User: How does a binder grip a surface where greasy side chains lie among charged groups and exposed loop backbone? My target is a MoaD/ThiS family protein from Nitrospiraceae, and I have a 90-residue minibinder.

Target: MIVTVKLFGMLKTQLHNESELKVPLDQGCRVDDLIAAIRLMNADVGDLLLKRKILVSVNHEVAHGETELTGTDEIALLPPFSGGSCTPGEMLAHVYR

Starting binder: NHMTKVERDALRGVVHLLLKVHEAHDGGEPIAKSAVVAGLERIRREVTDLPKDPEPGAFFEELIERAKAAGSAIDALELALEFTLRVWYQ

In silico complex, binder last:
Amino acid sequence: MIVTVKLFGMLKTQLHNESELKVPLDQGCRVDDLIAAIRLMNADVGDLLLKRKILVSVNHEVAHGETELTGTDEIALLPPFSGGSCTPGEMLAHVYR
Amino acid sequence: NHMTKVERDALRGVVHLLLKVHEAHDGGEPIAKSAVVAGLERIRREVTDLPKDPEPGAFFEELIERAKAAGSAIDALELALEFTLRVWYQ
Repeated sequence: MIVTVKLFGMLKTQLHNESELKVPLDQGCRVDDLIAAIRLMNADVGDLLLKRKILVSVNHEVAHGETELTGTDEIALLPPFSGGSCTPGEMLAHVYR
Repeated sequence: NHMTKVERDALRGVVHLLLKVHEAHDGGEPIAKSAVVAGLERIRREVTDLPKDPEPGAFFEELIERAKAAGSAIDALELALEFTLRVWYQ
């Protein structure tokens, strides 16, 4: 099964894709299996998912690790807006040009 | 597990807001704190109109209060993300 994952912000750069990532899931079809597959692609992104710093949404709802996925589900990864840094001064310059 | 329909609807609304804001932010659009707060207050109004919900998300009210007190749009958005993650993984 192949799922399509929408990427935003820093995740586009870290996973070398524009706005969507195709992830093959051959061992299982749960969100936990998706997280494990993403972790193999990029350990830093996987760590953020495991630390609950990236929101996983399925069909516009928050997903559990046990949530089963289908190839037609709308899956999105929503990262922190600060890119994992808490330095407001530099982020304000970026946001409020 | 014991999340009410009202709480679930509020979470859905916040996820939708975060998706739209991420799309705008990736497009280079500036995000005003007042627009974030207005989005949260719209969600509250939609949720509190349900007639069977005696306590329509007390911690969602806390989110709105904290977002109004936040120092920036980014801080308010991080509060909304944190709210979603905490409520879901409790």

Advisor: It has to cover the nonpolar patches while finding partners for the polar groups it takes away from water. All structures and binding outcomes here are computational estimates, and none has been measured. Each round is compared with the parent sequence, meaning the best design so far, and every swap is in the binder.

User: Would ordering V15L with L77Y give me a better binder than I have now?

Advisor: Yes, a better one is predicted, and both swaps enter the parent sequence. On helix 1, V15 touches only target H60, whereas the longer leucine also reaches S57, E61, V62 and L78. On helix 4, Y77 stays against target F81 and adds a hydrogen bond to the P79 backbone. The binder also shifts, so neither swap can take sole credit.

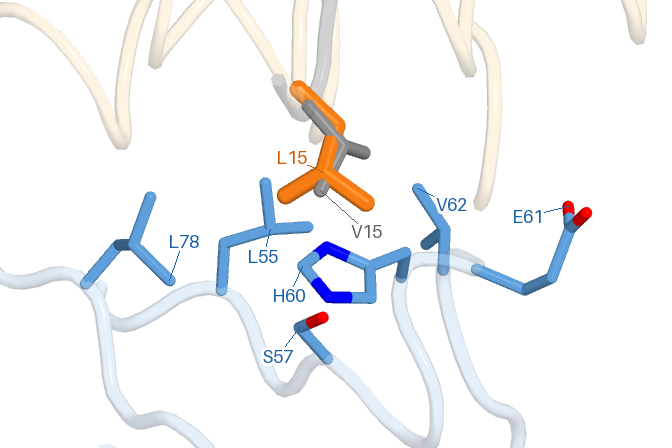
V15L among target L55, S57, H60, E61, V62 and L78, with the old side chain gray, the new one orange and target residues blue. These views use one predicted model apiece and draw its polar contacts as dashes; some don't hold up in repeat predictions, and the text doesn't count them.

User: Would R12W with Y89R be a gain or a loss for binding?

Advisor: A large predicted loss. In the parent sequence, R12 forms a salt bridge with target E61, and Y89 rests on target R52. The variant cannot be placed reliably, so a lost charge pair and repulsion between arginines are only possible explanations.

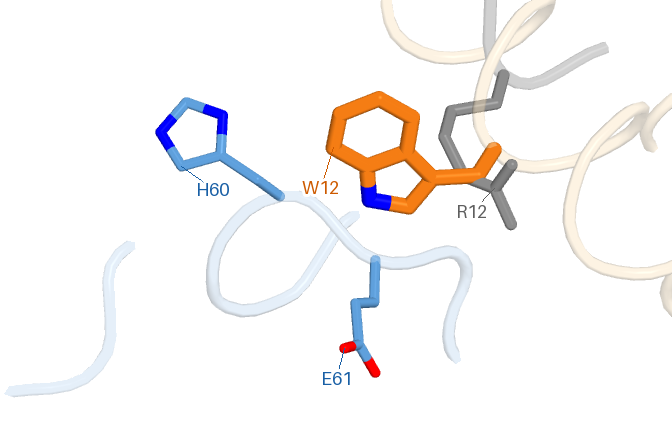
R12W beside target H60 and E61.

User: Does Y77L with W88H make this a better binder?

Advisor: No, predicted binding is about the same. L77 gives up the bond to target P79. On helix 4, H88 covers less than tryptophan but still meets target V62 and H64 and bonds to the A63 backbone. The binder shifts, and new helix 1 contacts with target F8 and F81 may compensate.

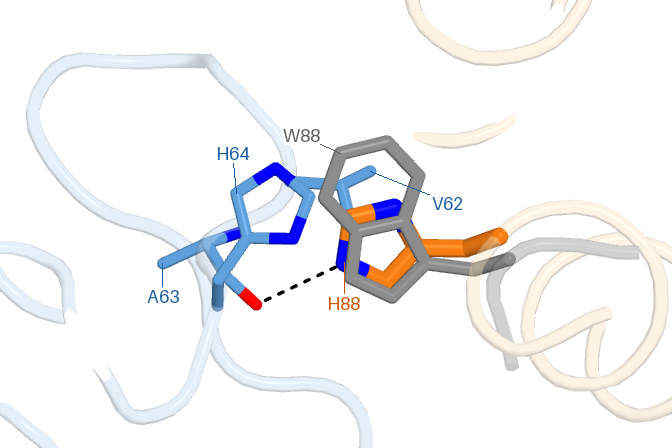
W88H beside target V62, A63 and H64.

User: Does P56L disrupt association with the target?

Advisor: No, it is predicted to promote association, and it joins the parent sequence. The helix 3 proline has no steady partner, while leucine lies against target Y96. Binder E7 also gains a hydrogen bond to Y96, and both E7 and D53 pair with target R97, suggesting that leucine helps settle the target's tail.

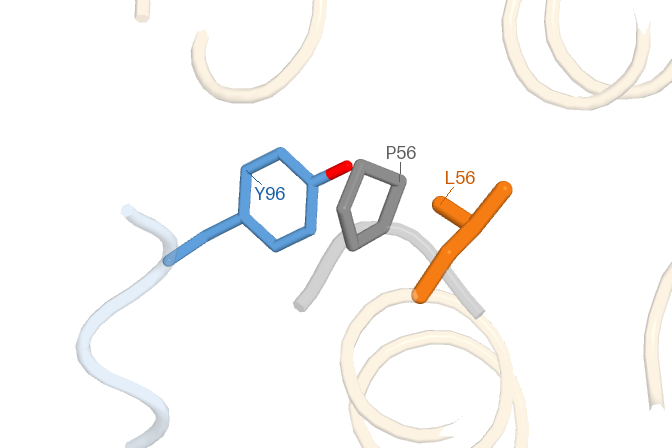
P56L beside target Y96.

User: Might you tell me if V21Y makes this a weaker binder?

Advisor: Not weaker, just equivalent in the predictions, so valine stays. Both side chains touch target F81 from helix 1, and the larger ring finds no additional partner.

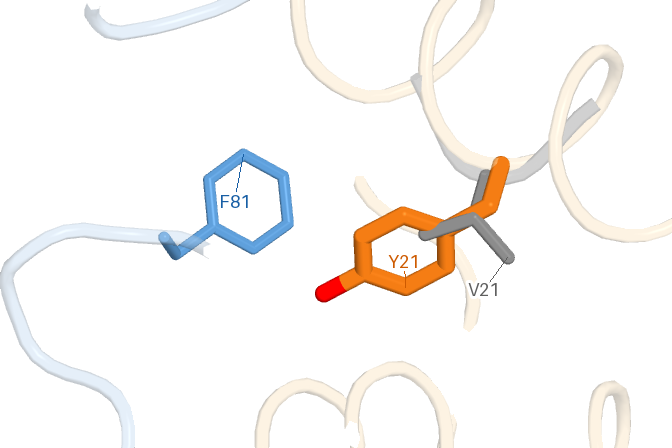
V21Y beside target F81.

User: Would ordering E78Y get me a better binder?

Advisor: No, a worse one is expected. From helix 4, E78 touches target P80 and hydrogen bonds to the backbone of F81 and S82. Tyrosine lies against P80 and F81 but makes neither bond, which suggests that this loop needs a well-placed polar partner more than extra bulk.

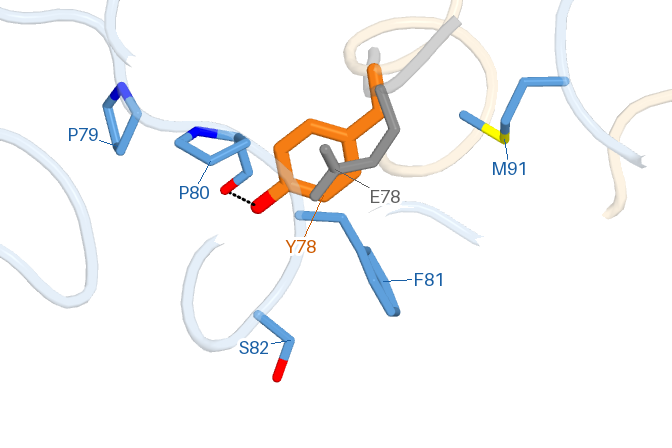
E78Y near target P79, P80, F81, S82 and M91.

User: Is L81I with W88Y a gain or a loss?

Advisor: A large loss in computed binding. On helix 4, L81 spans target L55 and P80, but isoleucine reaches only L55. Y88 keeps tryptophan's partners and even adds a bond to the target H64 backbone. Isoleucine's earlier branching may fit poorly, though the two swaps are not separated here.

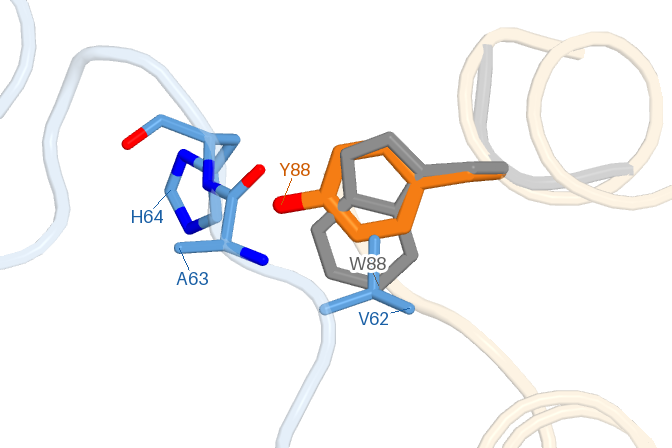
W88Y beside target V62, A63 and H64.

User: Does L19I improve the binder?

Advisor: No, it is predicted to be no different. On helix 1, L19 touches target F8 and L78, while isoleucine keeps only L78. That particular F8 contact seems dispensable.

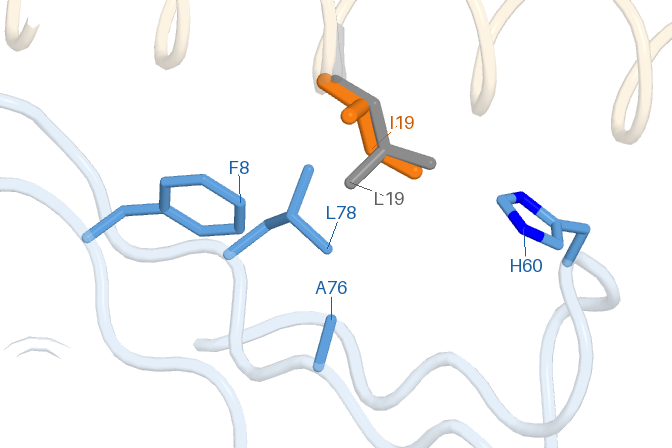
L19I near target F8, H60, A76 and L78.

User: Do H16R and L19M disrupt association?

Advisor: No, modelled association is essentially unaffected. Histidine and arginine at binder position 16 both merely graze target H60. Methionine keeps target L78 and loses F8, just as isoleucine does, and a new salt bridge from binder E23 to target K6 brings no net advantage.

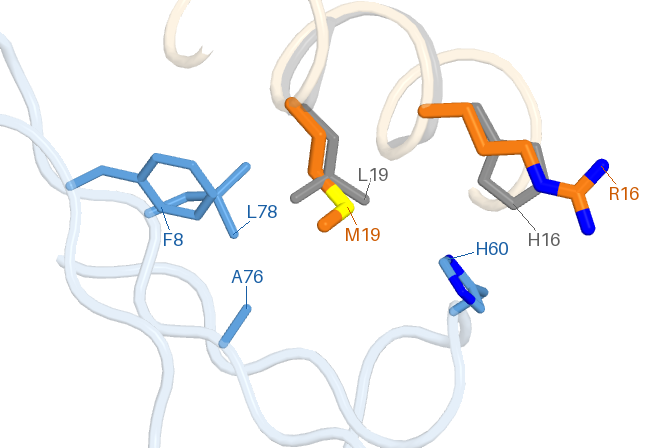
L19M and H16R near target F8, H60, A76 and L78.

User: I wonder whether L18V with I74F makes the binder weaker.

Advisor: Yes, weaker by prediction. Binder position 18 still touches target L78, and position 74 still touches target F81. Binder L15 does lose its contact with target L78, but the contacts don't show which swap is responsible.

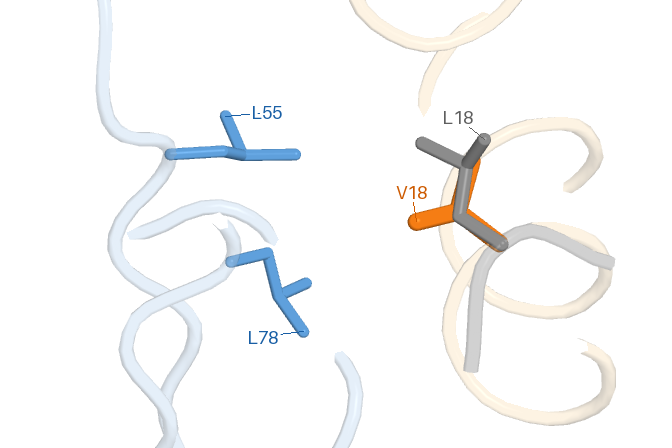
L18V near target L55 and L78.

User: Would I get a better binder by ordering L85Y?

Advisor: No, the prediction is a worse one. On helix 4, L85 nestles against target R52, K53 and L55. Tyrosine trades K53 for I54 and bonds to the I54 and L55 backbone, but binder R12 and L18 lose packing elsewhere. The ring may disturb the wider fit by more than its bonds repay.

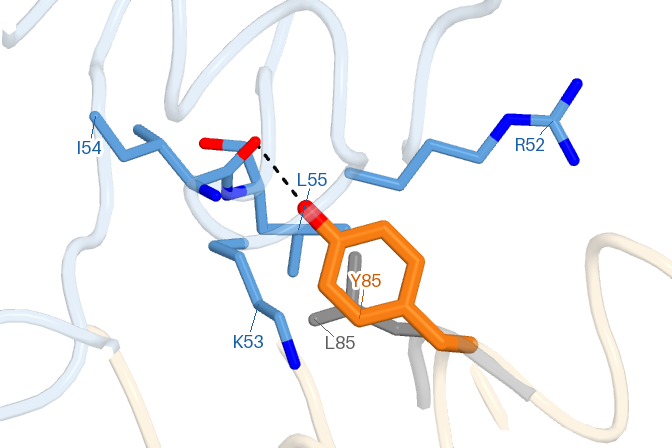
L85Y beside target R52, K53, I54 and L55.

User: Would L19D together with L85Y be a gain or a loss?

Advisor: A large predicted loss, with no dependable bound structure. L85Y is already unfavorable alone. Aspartate probably adds the cost of putting a charge where leucine meets the nonpolar target residues F8 and L78.

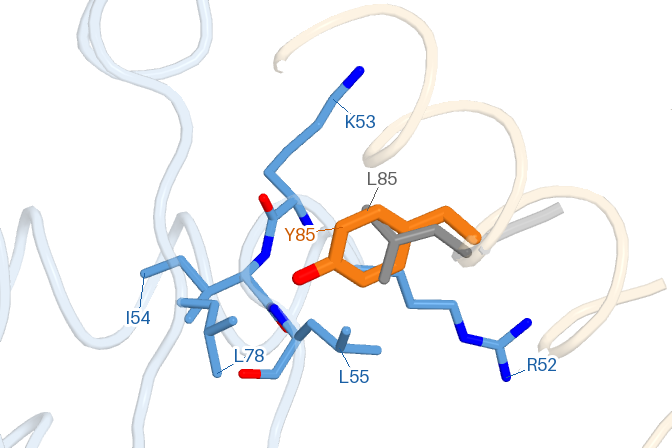
L85Y, laid onto the earlier design's pose, near target R52, K53, I54, L55 and L78.

User: Does F59A make it a better binder?

Advisor: No, a worse one, as modelled. From helix 3, F59 spans target L92, H94 and Y96, while alanine reaches only Y96. The links from binder E7 and D53 to the target's tail also vanish, so the ring plausibly holds that stretch in place.

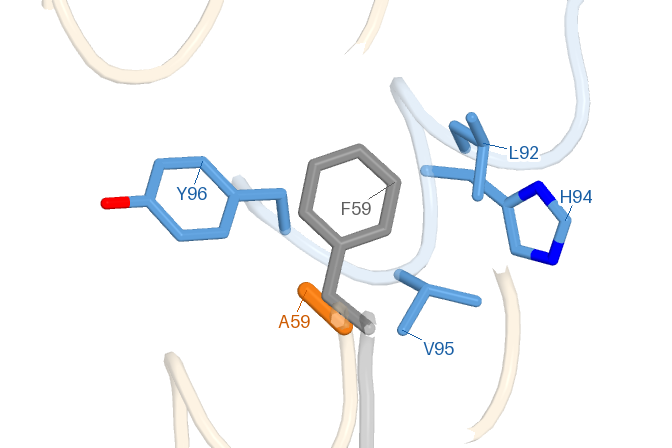
F59A beside target L92, H94, V95 and Y96.

User: Does Y77L with E78V disrupt association?

Advisor: Yes, predicted association suffers. Both new residues touch target F81, but the bonds to the P79, F81 and S82 backbone disappear, as does the one from binder W88 to target A63. Valine's side chain cannot hydrogen bond, so, given E78Y, position 78 is the likelier cause.

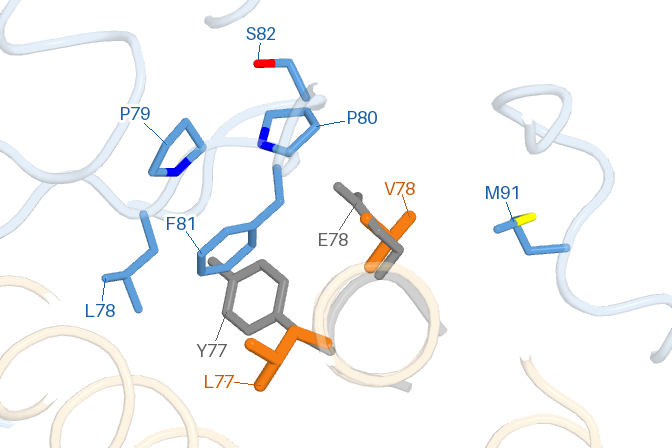
E78V and Y77L near target L78, P79, P80, F81, S82 and M91.

User: Could you tell me if E78N with W88H weakens binding?

Advisor: It is predicted to strengthen it, in fact, and both swaps pass into the parent sequence. N78 loses the bond to target S82 but keeps the one to the F81 backbone, and packs against P80, F81 and M91. H88 preserves the bond to target A63, and binder D75 gains one to the target S85 backbone. A compact neutral amide may suit this loop, although neither swap is tested alone.

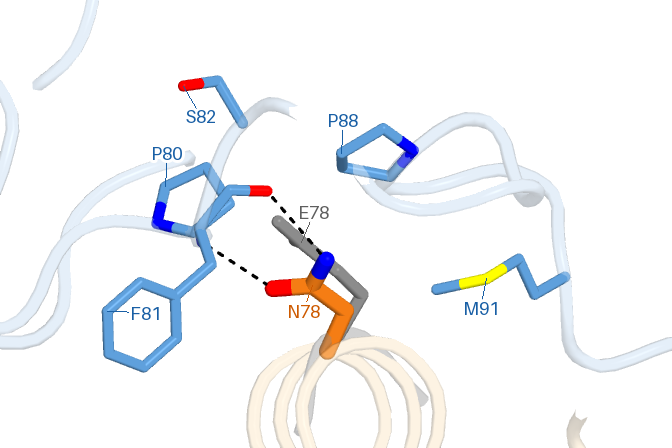
E78N near target P80, F81, S82, P88 and M91.

User: Would ordering V21Y with Y77L give me a better binder than that?

Advisor: Yes, a better one is expected, and both are carried forward. V21 now only brushes target F81, whereas tyrosine packs against it, as do binder L77 and L18. Y77's bond to the target P79 backbone goes, but binder H22 makes one instead. Since V21Y alone is neutral in an earlier parent sequence, its value may depend on its neighbors, perhaps on room left by the smaller residue 77.

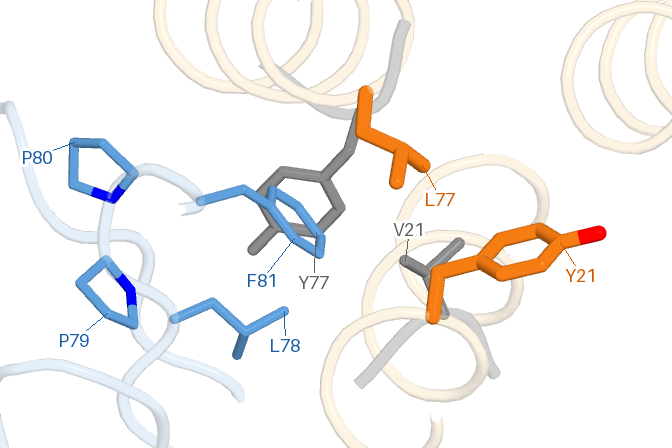
Y77L and V21Y near target L78, P79, P80 and F81.

User: Is H22L with Y89N a gain or a loss for binding?

Advisor: Neither one, by prediction. L22 keeps histidine's contacts with target F8, L78, P79 and F81, without the P79 bond. N89 still touches target R52, though its backbone no longer bonds there. Preserved packing may be enough at these positions.

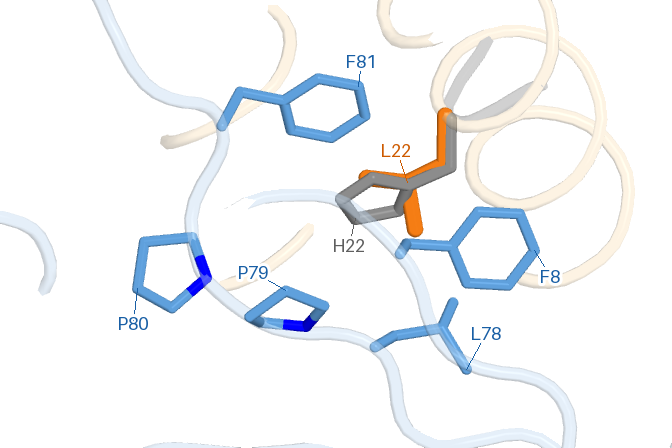
H22L among target F8, L78, P79, P80 and F81.

User: Do R12V and Y21F make a better binder?

Advisor: No, computed binding is much the same. V12 loses the salt bridge and scarcely reaches target H60 and E61, while F21 still meets target F81. Neither that bridge nor the tyrosine hydroxyl looks essential, so losing the bridge is unlikely to explain the R12W and Y89R result by itself.

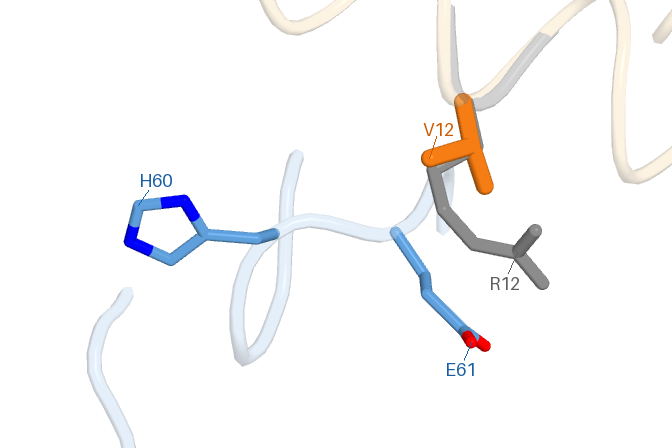
R12V beside target H60 and E61.

User: Which design comes out best overall?

Advisor: The one carrying V15L, V21Y, P56L, E78N and W88H, with position 77 back at leucine. It is predicted to bind far better than the start, and its interface is modelled with confidence.

Final binder: NHMTKVERDALRGVLHLLLKYHEAHDGGEPIAKSAVVAGLERIRREVTDLPKDPELGAFFEELIERAKAAGSAIDALNLALEFTLRVHYQ

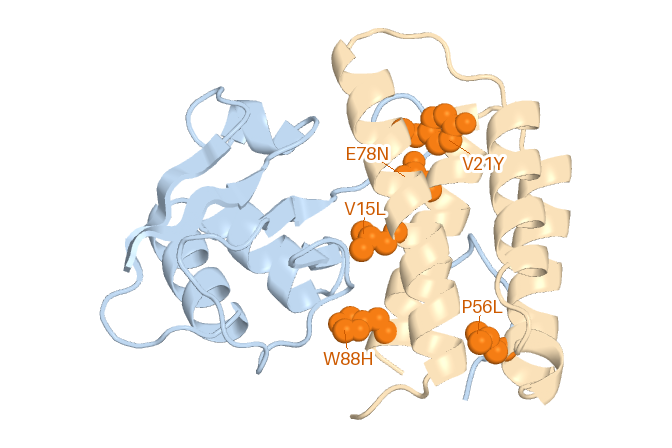
The whole final complex, with the target pale blue, the binder pale orange and side chains that differ from the start as orange spheres.

User: What does this target want from a binder?

Advisor: The predictions favor well-fitted nonpolar side chains at the center: leucine at binder position 15 against target V62 and L78, and leucines at 81 and 85 around target L55. Target F81 is best served by an aromatic at binder position 21 together with leucine at 77. The target's tail around Y96 favors binder L56 and F59, with acidic residues nearby for target R97.

They also favor hydrogen bonds to exposed target backbone, best supplied here by binder N78 and H88 together. Binder positions 12, 16, 19 and 22 tolerate some variety, though 19 appears best kept nonpolar.

The predictions argue against tyrosine at binder positions 78 or 85 and alanine at 59. They also disfavor the pairs R12W with Y89R, L81I with W88Y, L18V with I74F, Y77L with E78V, and L19D with L85Y. Extra bulk or an extra hydrogen bond seems to help only when the surrounding fit can accommodate it.